# Nanobody design against UPF0225 protein E5206_04040

Target, UPF0225 protein E5206_04040 from Actinomycetes: MTYPDAGNCPCLSGEQYSGCCGRFHRGDAEAPTAEQLMRSRYSAFVVLDAGYLLRTWHPDTRPAGLELDPAIQWRRLDIVSTSRGGPLDSEGTVEFQAHFRHDGERGVQHETSRFVRVARRWYYLDGVVAA

Starting nanobody, numbered sequentially along the chain: QVQLQESGGGSVQAGGSLKLSCAASGRTFRKLLAGWFRQAPGQDREFVATIPDFNLIDYADSVKGRFTISRDNAKNTGYLQMNSLKPEDTAVYYCAASRIAFTSRPEDFAYWGQGTQVTVSS

Structure prediction before any mutation:
């Protein structure tokens, strides 16, 4: 599973993948905030990096197994709001809308996600979907 | 409000296949985490599989490679394809739905079907 190093990062930061979310996926750096972890996890969905998703998932809530559907075409990530989750915090939330197409139909995952920092690493804990 | 109804249960020989369906009423089903659980006599409900709207799929270890969860949001229906069935798969199977984005815990699911019996004989 290879994403071009010089390709634009899926998180739409404007940076190349290799110098943006690719750093986190390779393990060269840890996401320093809840929002950056969220963006890096979105990018992992795009590049089909299930390993990154699992290792950044809190052990208490981590799925038993994980499959990513390559037919999902992720289009855009919008960060709607955040609460805490900064470099000095141990908890944070990120509300986002992740837009996709599947079989010609548009969809959106609209979620408010909780993140916690344990032993100086941020983890996705869980989230609630909006109707 | 979401109402769920399973169908497709029945009896098969070991090694056989069944496909369960979960018909949902209510437009919010498509945005919910859909799941399948099962309960054998004298046991607690056991997680089988979950699928959200965007197909991040989770399976219990005991069914990986044999069961496939899917959903068709246009038909407001979830599915569980069960292949290579074993006697230990005998249970009442429930479809369920949750507003929690990713969970395998039954207590996190607010909506449940009535269940359909699956019996696998040796």
């Amino acid at each position: 599973m290879t994403y071009p190093d010089a390709g634009n990062c899926p998180c739409l930061s404007g940076e190349q993948y290799s110098g943006c979310c690719g750093r986190f996926h390779r393990g060269d750096a840890e996401a320093p905030t809840a929002e950056q972890l969220m963006r890096s996890r979105y990018s992992a969905f795009v590049v089909l990096d299930a390993g990154y998703l699992l290792r950044t998932w809190h052990p208490d809530t981590r799925p038993a197994g994980l499959e990513l559907d390559p037919a999902i075409q992720w289009r855009r990530l919008d960060i709607v709001s955040t609460s805490r989750g900064g470099p000095l915090d141990s908890e944070g939330t990120v509300e986002f809308q992740a837009h996709f197409r599947h079989d010609g139909e548009r969809g959106v995952q609209h979620e408010t996600s909780r993140f916690v920092r344990v032993a100086r690493r941020w983890y996705y804990l869980d989230g609630v979907v909006a109707a | 409000q979401v109402q769920l109804q399973e169908s497709g249960g029945g009896s098969v020989q070991a090694g056989g296949s069944l496909k369960l369906s979960c018909a949902a009423s209510g437009r919010t089903f498509r945005k919910l985490l859909a799941g399948w659980f099962r309960q054998a006599p004298g046991q607690d409900r056991e997680f089988v599989a979950t699928i959200p709207d965007f197909n991040l799929i989770d399976y219990a270890d005991s069914v990986k490679g044999r069961f496939t969860i899917s959903r068709d949001n246009a038909k407001n229906t979830g599915y569980l394809q069960m292949n290579s069935l074993k006697p230990e798969d005998t249970a009442v199977y429930y479809c369920a739905a949750s507003r929690i984005a990713f969970t395998s815990r039954p207590e996190d699911f607010a909506y449940w079907g009535q269940g359909t019996q699956v019996t696998v004989s040796s």

All structures and binding effects here were computed, and none was tested experimentally.

## Round 1

The binder's arginine 99, in CDR3, was mutated to histidine. It had formed a backbone-to-backbone hydrogen bond with target Val129.

The mutant ranked level with the starting design, which remained the incumbent. His99 kept the bond, which needs no particular side chain, while binder Asn55 shifted its hydrogen bond to target Asp69's backbone.

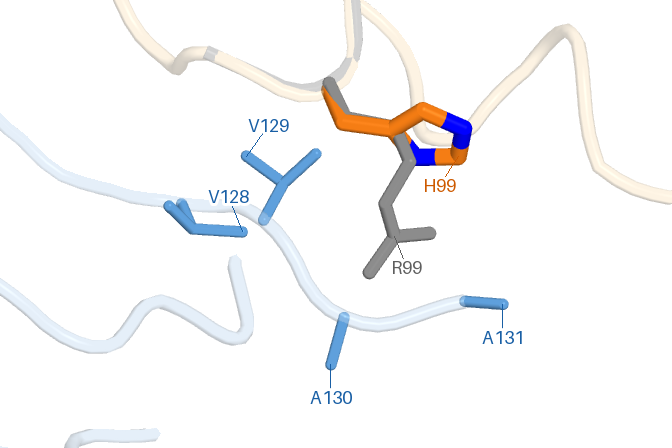
Arginine 99 to histidine beside target Val128 through Ala131, with the old side chain gray, the new one orange and the target blue. Each close-up shows one of several predicted models, with close polar atoms joined by dashes; the text follows the consensus of the predictions, so the two can differ.

## Round 2

In CDR2, tyrosine 59 was changed to lysine. The tyrosine had rested against Glu67 in a target loop.

The modelled interaction got stronger, and this design became the incumbent. Lys59 kept the packing and added a salt bridge to Glu67, which binder Ile57 now also leaned on. Pairing opposite charges probably explained the gain.

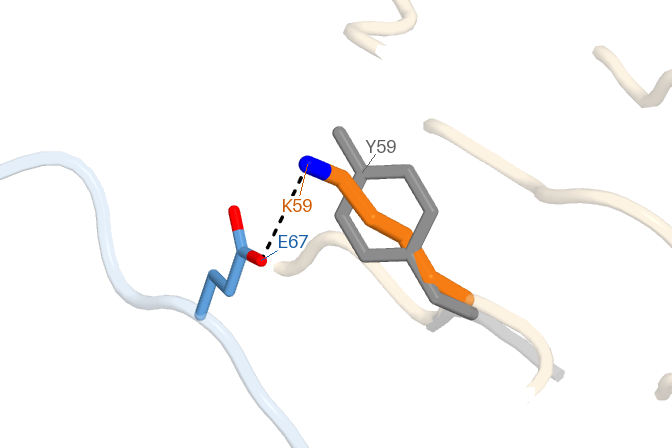
Tyrosine 59 to lysine, with target Glu67.

## Round 3

Isoleucine 100 in CDR3, which only grazed target Gly127 and Val128, was mutated to arginine.

The ranking hardly moved, and the mutation was dropped. Arg100 formed a salt bridge with target Asp126 but lay near the target's positive Arg114, so attraction and repulsion may have cancelled.

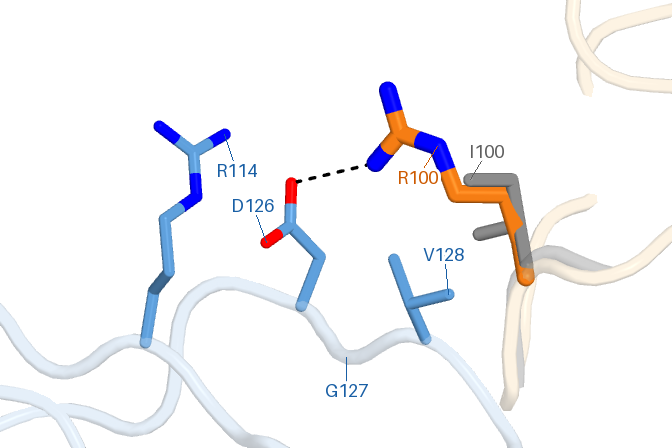
Isoleucine 100 to arginine, with target Arg114, Asp126, Gly127 and Val128.

## Round 4

This round changed CDR2 isoleucine 57 to phenylalanine. The isoleucine had packed against target Glu67, and their backbones were hydrogen-bonded.

The mutant underperformed in silico and was discarded. Phe57 kept both contacts, but the Lys59 salt bridge disappeared, as did the packing of binder Phe54 on target Phe45 and binder Asn55 on target Asp69. The ring may have displaced its CDR2 neighbours.

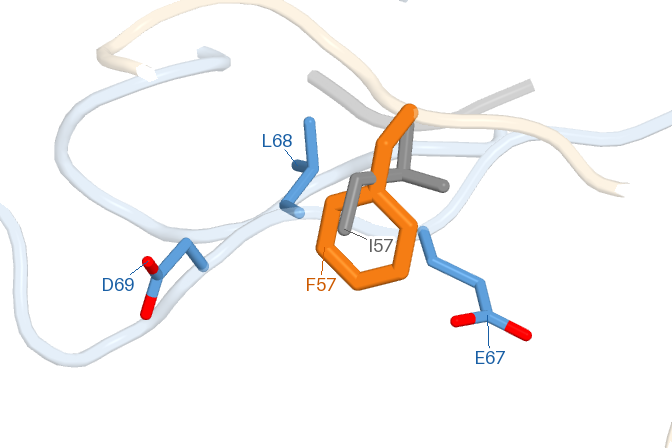
Isoleucine 57 to phenylalanine, with target Glu67, Leu68 and Asp69.

## Round 5

Phenylalanine 54 in CDR2 was mutated to lysine. Its ring had nestled against the target's helical Phe45 and strand residues Trp74, Phe100 and Gln109.

The design ranked far lower, so the incumbent stood. Lys54 hydrogen-bonded to Gln109 and kept most of the packing, but lost Phe100, while binder Ile57 no longer packed on target Glu67. Placing a charge in this largely aromatic patch probably cost much more than the hydrogen bond returned.

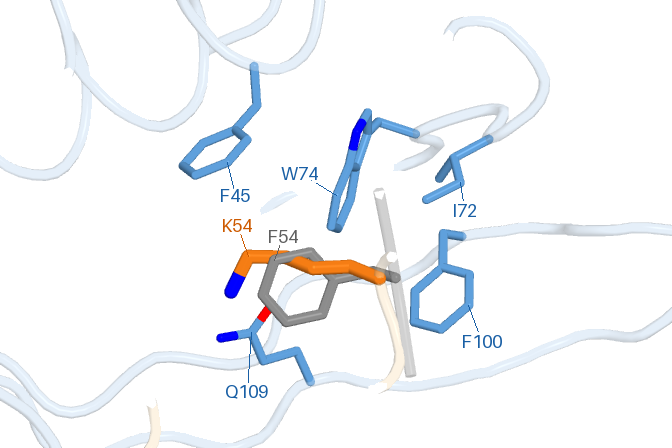
Phenylalanine 54 to lysine, with target Phe45, Ile72, Trp74, Phe100 and Gln109.

## Round 6

CDR3 arginine 99, bonded through its backbone to target Val129, was changed to methionine.

The modelled interaction was essentially unchanged, and arginine stayed. Met99 preserved the bond, as histidine had, suggesting that the main chain did the work here.

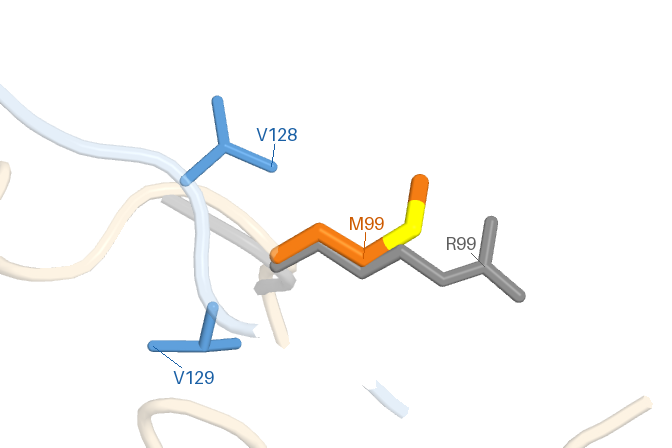
Arginine 99 to methionine, with target Val128 and Val129.

## Round 7

The mutation was alanine 101 to threonine, in CDR3. Alanine had sat against target strand residues Glu111 and Gly127, pairing its backbone with the latter's.

Threonine ranked lower and was not kept. It added hydrogen bonds to Glu111 and the Gly127 backbone but no longer packed on Gly127. Binder Phe54 lost target Phe45, binder Phe102 lost target Tyr124, and the Lys59 salt bridge broke. A branched side chain in this snug spot may have shifted the whole nanobody.

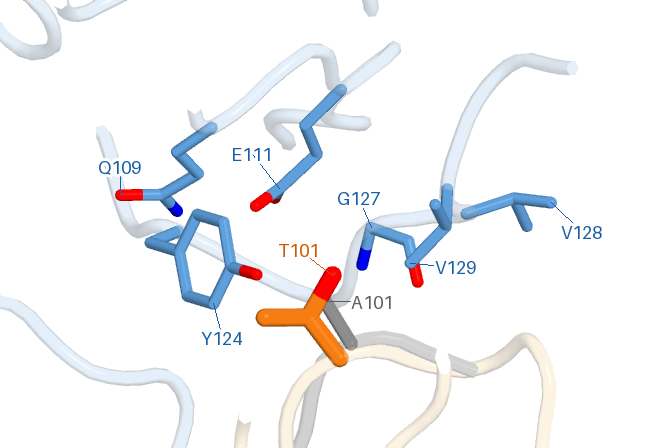
Alanine 101 to threonine, with target Gln109, Glu111, Tyr124 and Gly127 through Val129.

## Round 8

Isoleucine 57 in CDR2, with its packing and backbone bond to target Glu67, was mutated to arginine.

The modelled interaction weakened, and isoleucine was retained. Arg57 held the backbone bond but lost the packing and formed no salt bridge, despite the nearby acids. Together with round 4, this suggested that isoleucine's compact, branched shape suited the extended backbone pairing.

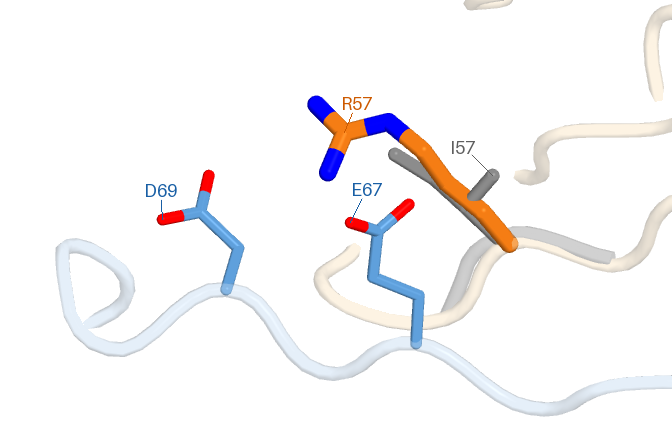
Isoleucine 57 to arginine, with target Glu67 and Asp69.

## Round 9

Aspartate 53 in CDR2 was changed to phenylalanine. It had made only glancing contact with target Phe100.

The two designs ranked about equally, leaving the incumbent in place. Phe53 packed against target Phe100 and Gly107, but extra nonpolar contact apparently offered little here.

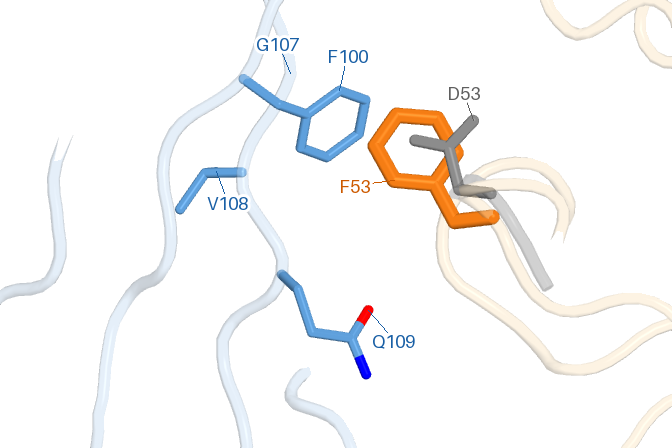
Aspartate 53 to phenylalanine, with target Phe100, Gly107, Val108 and Gln109.

## Round 10

In CDR3, phenylalanine 102, which lay against target Trp57 and Tyr124, was mutated to methionine.

In silico performance was comparable, and phenylalanine stayed. Met102 touched Trp57 but not Tyr124, so a flexible hydrophobic side chain seemed an adequate substitute for the ring.

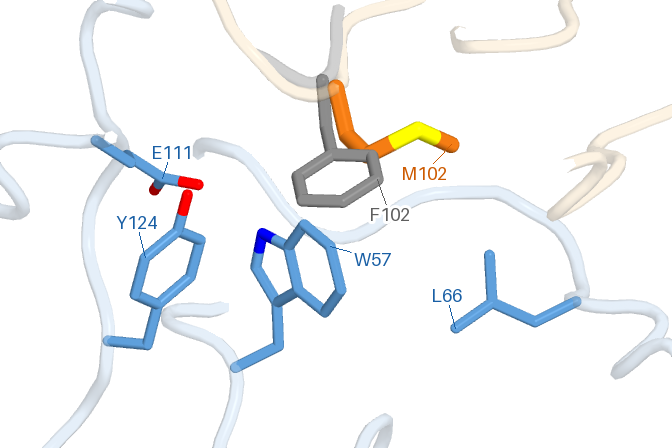
Phenylalanine 102 to methionine, with target Trp57, Leu66, Glu111 and Tyr124.

## Round 11

CDR2 aspartate 53, still just brushing target Phe100, was mutated to asparagine.

This design outperformed the incumbent in silico and replaced it. Asn53 hydrogen-bonded to the backbone of target strand residue Val108, and binder Phe102 traded target Tyr124 for Pro63 and Leu66. Phenylalanine had also removed the charge without benefit, so the gain plausibly came from the amide, which can donate a hydrogen bond where charged aspartate cannot.

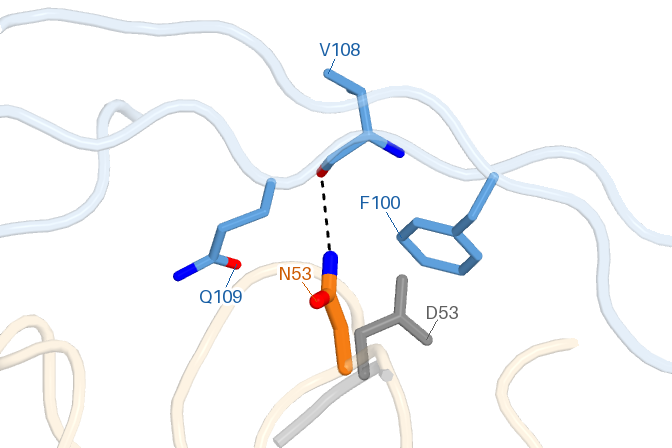
Aspartate 53 to asparagine, with target Phe100, Val108 and Gln109.

## Round 12

Leucine 56 in CDR2 was changed to tyrosine. It had packed among the target's hydrophobic Phe45, Leu66 and Leu68.

The mutant ranked below the incumbent and was set aside. Tyr56 touched the same residues, but binder Phe102 left target Pro63 and Leu66 and returned to Tyr124. The larger, more polar side chain may have crowded this patch.

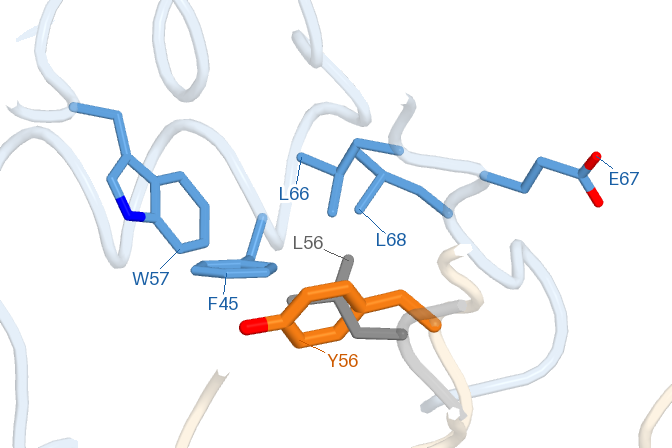
Leucine 56 to tyrosine, with target Phe45, Trp57, Leu66, Glu67 and Leu68.

## Round 13

Lysine 31 in CDR1 was mutated to arginine. It had lain against the target's terminal Ala131 and hydrogen-bonded to its backbone.

No clear change in rank followed, and lysine was kept. Arg31 reproduced both contacts, as might be expected of another long, positive side chain, although binder Phe102 lost touch with target Leu66.

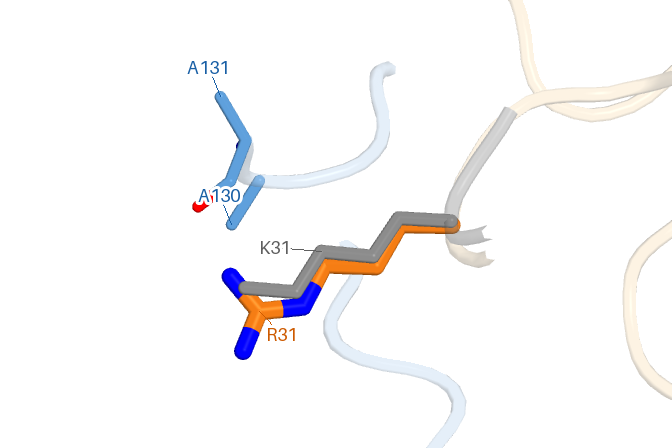
Lysine 31 to arginine, with target Ala130 and Ala131.

## Round 14

CDR2 aspartate 58, which rested on target loop residue Pro63, was changed to tyrosine.

The modelled interaction held roughly steady, and the mutation was not adopted. Tyr58 covered both Pro63 and Ala64, while binder Asn55 rearranged its contacts and binder Leu56 exchanged target Leu68 for Trp57. These gains and losses may have balanced.

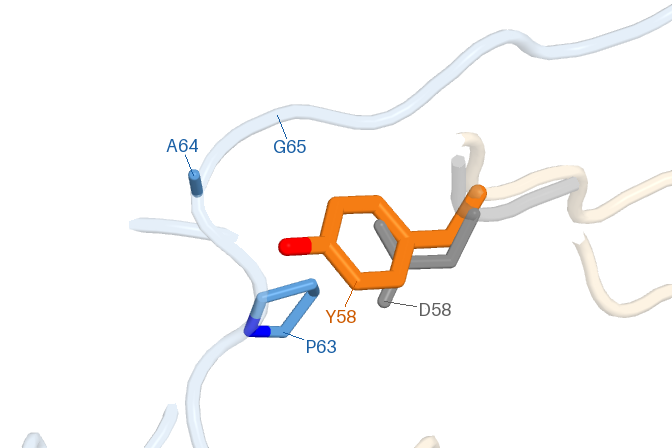
Aspartate 58 to tyrosine, with target Pro63, Ala64 and Gly65.

## Round 15

Phenylalanine 109 in CDR3 was mutated to tryptophan. It had made no consistent contact with the target.

The mutant ranked higher and became the incumbent. Trp109 also lacked stable target contacts, while binder Asn55 gained packing on target Ile72 and lost a hydrogen bond to target His102. The contacts did not explain the gain, though an indirect effect on CDR3's shape was possible.

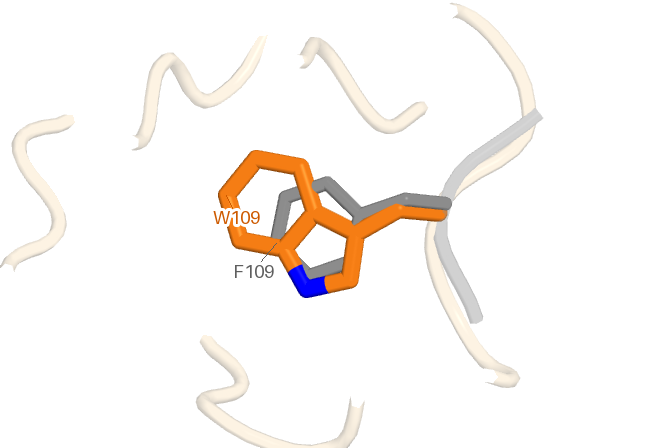
Phenylalanine 109 to tryptophan, with no target residue near enough to draw.

## The resulting design

The best design carried tyrosine 59 to lysine, aspartate 53 to asparagine and phenylalanine 109 to tryptophan. It ranked far above the start, with a confidently predicted interface.

Final sequence: QVQLQESGGGSVQAGGSLKLSCAASGRTFRKLLAGWFRQAPGQDREFVATIPNFNLIDKADSVKGRFTISRDNAKNTGYLQMNSLKPEDTAVYYCAASRIAFTSRPEDWAYWGQGTQVTVSS

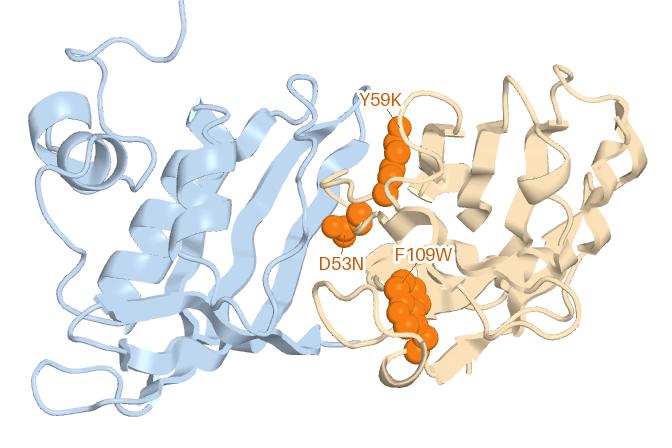
The final complex, with the target pale blue, the binder pale orange and side chains differing from the start as orange spheres.

## What the predictions favored

CDR2 carried much of the modelled interface. The predictions favored an aromatic ring at binder position 54, against target Phe45, Trp74 and Phe100, with leucine at 56 filling the adjoining hydrophobic patch. Target Glu67 was best served by isoleucine at 57 and a positive lysine at 59, and the target's Val108 backbone by a neutral amide at 53.

CDR3 paired its backbone with target Val129 and Gly127. Position 99 tolerated varied side chains, whereas 101 favored the small alanine. Position 102 accepted either hydrophobic residue tried against target Trp57, and tryptophan was preferred at 109 for unclear reasons. In CDR1, either lysine or arginine at 31 suited the target's terminus.

The predictions argued most strongly against a charge at 54, and also against bulkier side chains at 56, 57 and 101. New hydrogen bonds or salt bridges brought no predicted gain when they came with lost packing or a like charge nearby.